Q: What is the target, and where is its site?

A: It is a universal stress protein from Chromatiales, possibly one domain of it. The site is a strand near the C-terminus, with neighbouring helices and loops.

Q: Here is the target: MSDSLYQHLLLAVDFAPESEPVVARAERMRDRFAARLTLLHIVESVPTAIEYMPMSYSSDGILPDGLELEGELLRAARTQIDAVGERLGVPPGDRLIKIGTTGYTIDETAAELGVDLIIVGNKGRHGLHALLAPSTSKAVLRAQNCDVLCVHLGAGGY

And the starting 84-residue minibinder: MKRRLGIYKNGKNLIIVEYDPGEYPDPDEGPFLFAEADDELEDELIKALKEKDKEKFKEVLKKMEDNFIGKINKKKLEDFLEEQ

Computed backbone of the complex, before any changes:
């Protein structure tokens, strides 16, 4: 039997329903290669804009006043990544939430963990154009010891 | 389900990019392989490239020639297949 092509996959998750194909593809690849799968969600710094994410507040319908937005985003992300992890059978130790710049943080995490395949969704309106542009995906493309799979999310990416 | 894929060399590694319907790579700076593949064909392709198995790769190419696009940058491909 030839060696497995991939032993440790890193999936960058964004929890949008439209991203299910990326999650399903990562699950299929994990199973097909009998690989370890790590889930990574990145909370980008939000300078002024607010993404409303009322997981714990939806029954109230009230936007939080005076609350730490970063803290709320982290708590919501934990709830979401744990739901995905439970569904996929990914152990809690393989469910990571990090704050940072998305492409750079993915590359750094993959290097730290020794990942051999990074799986990302492409949310761009023009995935080919964004990938070829020097400014957009170069941090992810600089993953030095692993392959990268950019899965098309269609128009509805979250 | 078949997807349109571009495969790029990144050092010793591969970058695999899905393309939208109707999109094509820049002919001068595109992937060294551009083709349509389902999950099974994609896996066979990746395995042949990563294992540097020229005979398996030729078999995969035969399956891909029924697709609308099969551009290959022969120089980049040969260099990749001959790396250790």
């Amino acid at each position: 039997m030839s060696d497995s092509l991939y032993q440790h996959l890193l999936l960058a998750v964004d929890f949008a329903p439209e991203s299910e194909p990326v999650v399903a593809r990562a699950e299929r690849m994990r199973d097909r290669f009998a690989a370890r799968l790590t889930l990574l969600h990145i909370v980008e710094s939000v300078p002024t804009a607010i993404e409303y994410m009322p997981m714990s507040y939806s029954s109230d319908g009230i936007l939080p006043d005076g609350l730490e937005l970063e803290g709320e985003l982290l708590r919501a992300a934990r709830t979401q990544i744990d739901a995905v992890g439970e569904r996929l059978g990914v152990p809690p130790g393989d469910r990571l939430i990090k704050i940072g710049t998305t492409g750079y943080t993915i590359d750094e995490t993959a290097a730290e963990l020794g990942v051999d395949l990074i799986i990302v969704g492409n949310k761009g309106r023009h995935g080919l154009h964004a990938l070829l542009a020097p400014s957009t995906s170069k941090a992810v493309l600089r993953a030095q010891n692993c392959d990268v799979l950019c899965v098309h999310l269609g128009a509805g990416g979250y | 389900m078949k997807r349109r894929l571009g495969i790029y060399k990144n050092g010793k590694n591969l970058i695999i990019v899905e393309y939208d319907p109707g999109e094509y790579p820049d002919p001068d700076e595109g992937p060294f392989l551009f083709a349509e593949a389902d999950d099974e064909l994609e896996d066979e392709l990746i395995k042949a490239l990563k294992e540097k198995d020229k005979e398996k790769f030729k078999e995969v190419l035969k399956k891909m020639e029924d697709n609308f696009i099969g551009k290959i940058n022969k120089k980049k491909l040969e260099d990749f297949l001959e790396e250790q």

How are candidates judged?

A: Each is compared with the reference, the best design so far. Every structure and binding verdict is computed, not measured.

Q: What does Glu23→Ile do in a binder loop?

A: Predicted binding is essentially unchanged, so the reference stays. Glutamate only grazes target His126 and Gly127, and isoleucine finds no lasting contact.

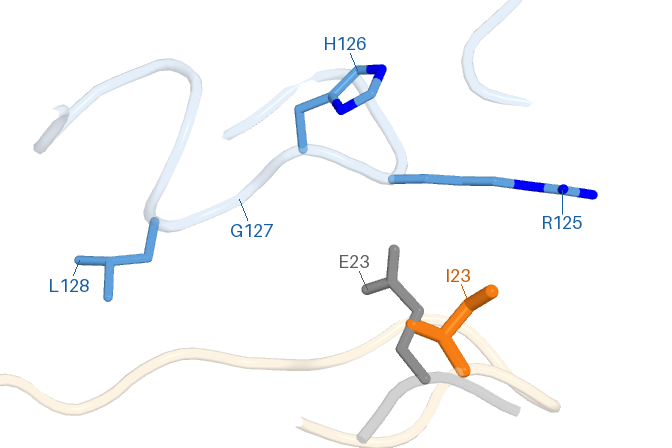
Glu23→Ile, with the old side chain gray, the new one orange, and target residues, including His126 and Gly127, blue. The close-ups each come from a single predicted structure, whose polar contacts are dashed; the text goes by what most predictions agree on, which may be fewer bonds.

Q: And Ile15→Leu in the binder's second strand, together with Asp26→Pro in a loop?

A: This candidate comes out ahead in the prediction and becomes the reference. Isoleucine rests against target Leu141 and Val148, leucine against Val148 alone. Neither residue at binder position 26 holds a contact, and binder Asp39 loses its salt bridge to target Arg28. These contacts don't explain the gain, and neither change can be credited alone.

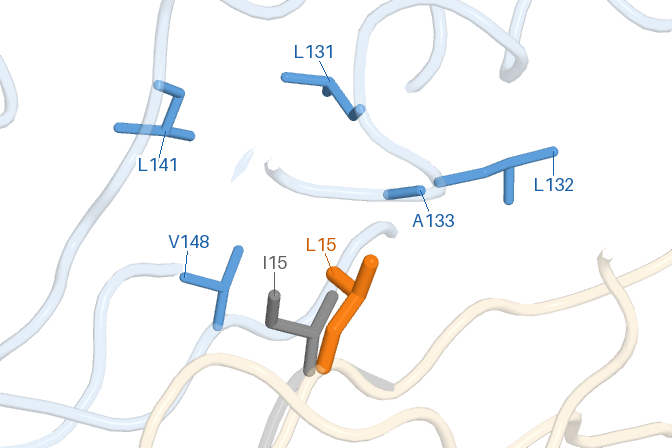
Ile15→Leu with target Leu141 and Val148.

Q: What about Glu18→Arg in that strand?

A: It is predicted to bind far worse and is dropped. Glutamate forms a salt bridge with target Arg25, whereas arginine puts two positive charges together. Backbone pairing with target Cys150 survives, but the binder shifts, plausibly through repulsion.

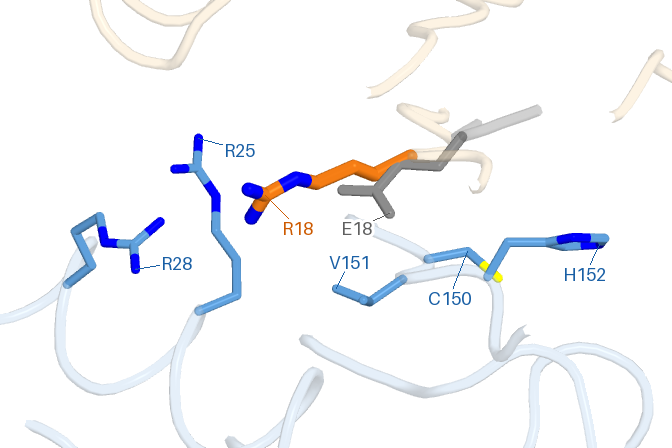
Glu18→Arg with target Arg25, Cys150 and His152.

Q: How does Glu42→Phe fare in the binder's first helix?

A: The modelled interface deteriorates sharply, so glutamate stays. It pairs with target Arg25, while the phenylalanine candidate cannot be placed reliably. A bulky, nonpolar ring may fit poorly beside this charged patch.

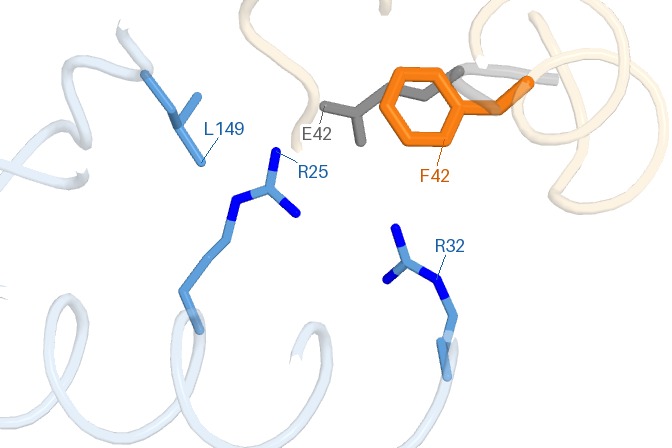
Glu42→Phe overlaid on the earlier pose, with target Arg25, Arg32 and Leu149.

Q: And Asp39→Lys in the same helix?

A: This falls far behind in the prediction and is discarded. Aspartate lies against target Arg32; with lysine, no dependable binding arrangement emerges. A positive charge probably suits the nearby target arginines badly.

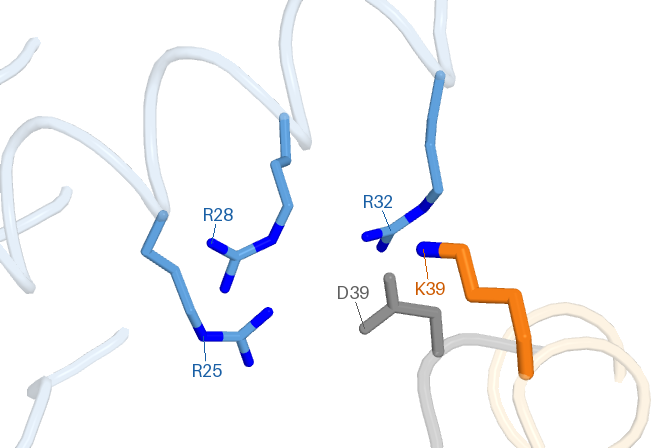
Asp39→Lys overlaid on the earlier pose, with target Arg25, Arg28 and Arg32.

Q: What happens with Lys50→Phe, further along that helix?

A: It is predicted to diminish binding greatly, so lysine remains. Lysine leans on target Leu5 and forms a salt bridge with target Asp147. Phenylalanine merely brushes both, and binder Asn13 loses its hydrogen bond to the backbone of target Gln144. The spot seems to suit a flexible chain with a positive tip.

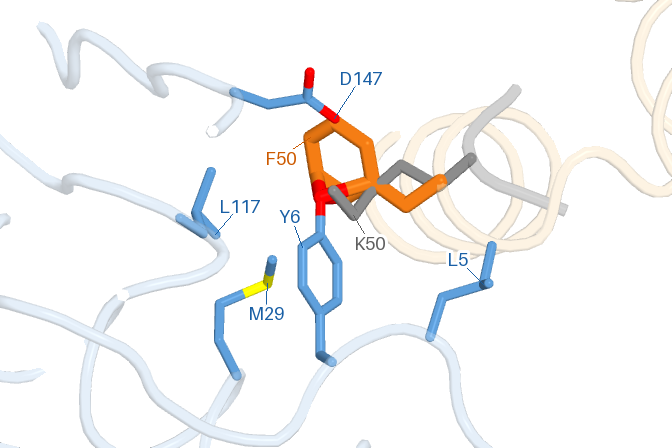
Lys50→Phe, with the old binder overlaid on the new pose, beside target Leu5 and Asp147.

Q: What of Ile46→Leu, one turn earlier?

A: The modelled interface improves, making this the reference. Both side chains touch target Leu5, and binder Asp39 regains its salt bridge with target Arg28. Leucine generally favors helices more than isoleucine does and may seat this one better.

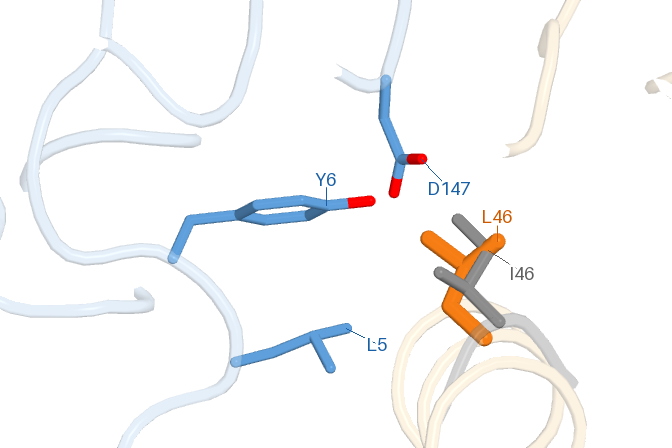
Ile46→Leu with target Leu5, Tyr6 and Asp147.

Q: And Asp43→Tyr, also in that helix?

A: The prediction is about level, and aspartate stays. Tyrosine replaces a salt bridge to target Arg32 with packing and still touches target Phe33. Binder Glu40 picks up a bridge to that arginine, while binder Arg3 and Leu46 lose packing against the target. The gains and losses may cancel.

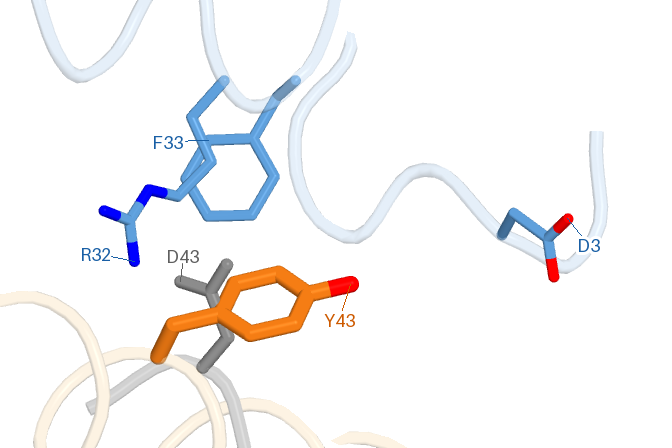
Asp43→Tyr with target Arg32 and Phe33.

Q: How about Asp20→Pro, in the loop after the binder's second strand?

A: This change is predicted to boost binding and joins the reference. Aspartate only skims target His152 and Gly154, whereas proline settles against His152. Binder Tyr19 and Glu23 gain contacts with target His152 and Gly154 respectively, though binder Glu18 loses its packing with target Val151. Proline's rigidity may hold the loop against the target.

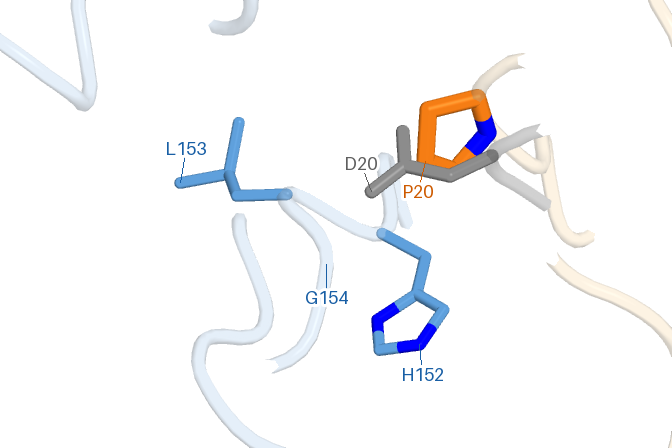
Asp20→Pro with target His152, Leu153 and Gly154.

Q: What does the binder loop change Glu29→Asn do?

A: It makes little predicted difference and is not kept. Glutamate hydrogen-bonds to target His129, while asparagine has no stable partner, and the new contacts of binder Tyr19 and Glu23 disappear. The contacts don't explain why these losses cost so little.

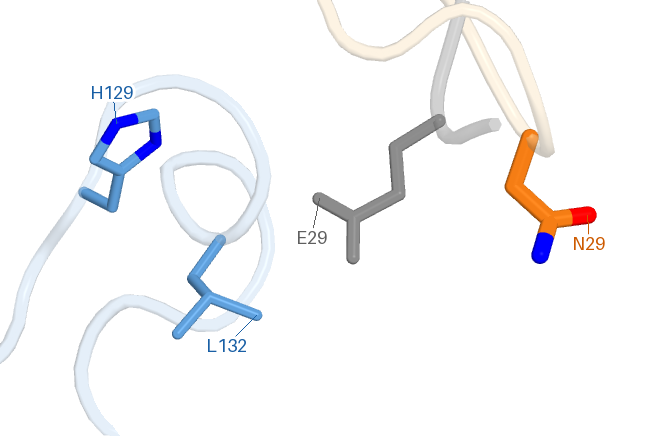
Glu29→Asn with target His129 and Leu132.

Q: And Leu14→Met in the binder's second strand?

A: Modelled binding holds steady, so leucine stays. Both residues hydrogen-bond through their backbone to target Asp147 and Val148, which probably makes the side chain less important. Binder Lys47 gains packing with target Leu5, while binder Lys50 loses it with target Asp147.

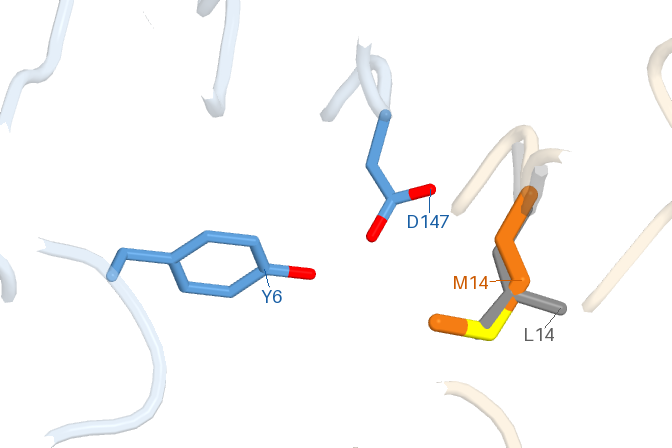
Leu14→Met with target Tyr6 and Asp147.

Q: Back in the binder's first helix, what about Glu42→Asn?

A: It roughly ties in the prediction, leaving the reference in place. Glutamate now bridges target Arg25 and Arg32; asparagine keeps no steady contact, though binder Lys47 gains a hydrogen bond to the backbone of target Asp3. The charge appears dispensable in this reference, suggesting that phenylalanine's problem is its bulk or nonpolar character.

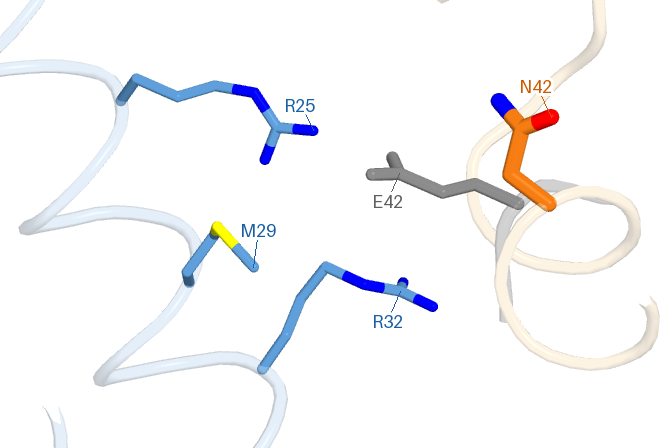
Glu42→Asn with target Arg25, Met29 and Arg32.

Q: How does the binder respond to Leu14→Ile?

A: It is predicted to bind about equally well, and the change is set aside. Isoleucine preserves the backbone bonds to target Asp147 and Val148 and the packing against Asp147, again suggesting a mainly backbone role.

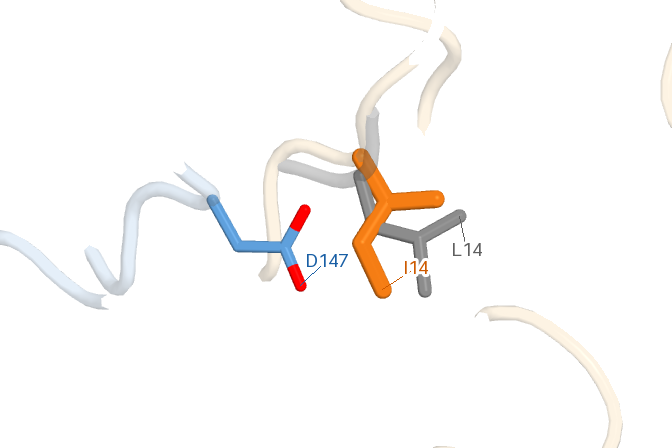
Leu14→Ile with target Asp147.

Q: And Arg3→Pro in the binder's first strand?

A: The prediction hardly moves, so arginine remains. It sits near the like charges of target Arg25, Arg28 and Arg32 but also packs against Arg25. Proline scarcely reaches target Arg28, so reduced repulsion may offset lost packing.

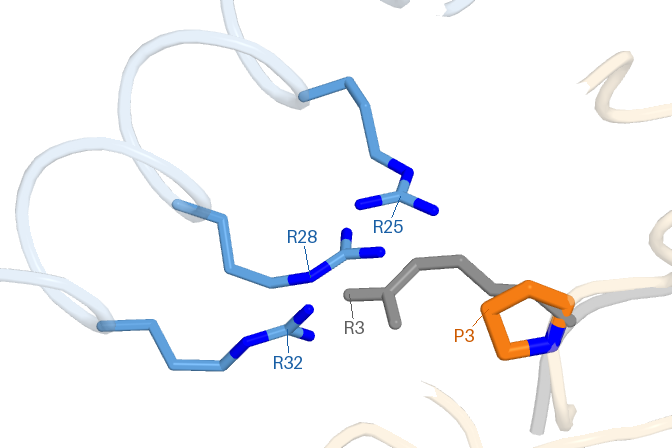
Arg3→Pro with target Arg25, Arg28 and Arg32.

Q: What about Val17→Tyr in the binder's second strand?

A: The candidate comes out far behind in the prediction and is rejected. Valine nestles against target Leu128, while tyrosine leaves the binder's placement uncertain. Its larger ring may crowd the paired strands.

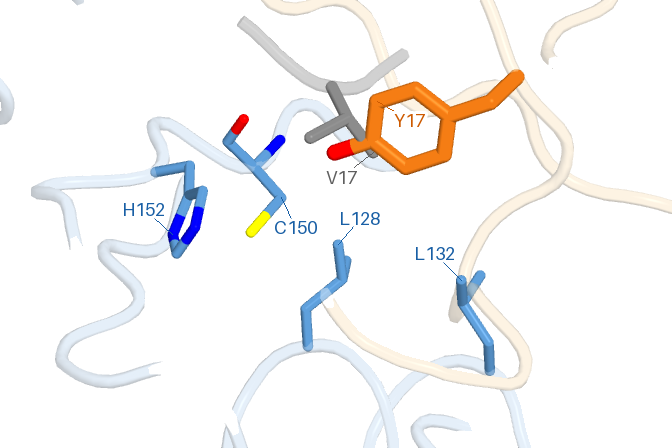
Val17→Tyr overlaid on the earlier pose, with target Leu128, Leu132 and Cys150.

Q: Which design is best overall?

A: The one carrying Ile15→Leu, Asp20→Pro, Asp26→Pro and Ile46→Leu. It is predicted to bind far better than the start, with a confidently modelled interface.

Its sequence is: MKRRLGIYKNGKNLLIVEYPPGEYPPPDEGPFLFAEADDELEDELLKALKEKDKEKFKEVLKKMEDNFIGKINKKKLEDFLEEQ

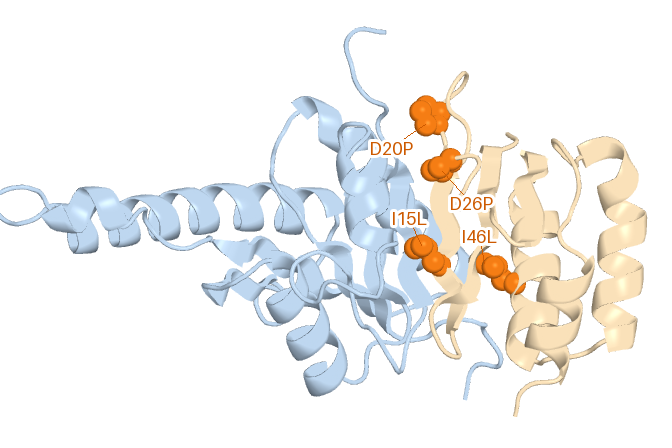
The final complex, with the target pale blue, the binder pale orange and side chains that differ from the start as orange spheres.

Q: What does this target want from a binder?

A: The predictions favor a strand whose backbone, at binder positions 14, 16 and 18, pairs with target Val148, Cys150 and His152. Binder position 14 accepts leucine, methionine or isoleucine, position 17 favors compact valine over tyrosine, and proline suits position 20. Binder Leu15 and Pro26 are supported only as a pair.

They also favor matched charges: acidic binder residues at 18 and 39 facing the target's arginines, and lysine at 50 facing target Asp147, with leucine at 46 against target Leu5. The salt bridges from binder positions 42 and 43 appear individually replaceable. The predictions argue against positive charges at binder positions 18 and 39, and against aromatic rings at 17, 42 and 50.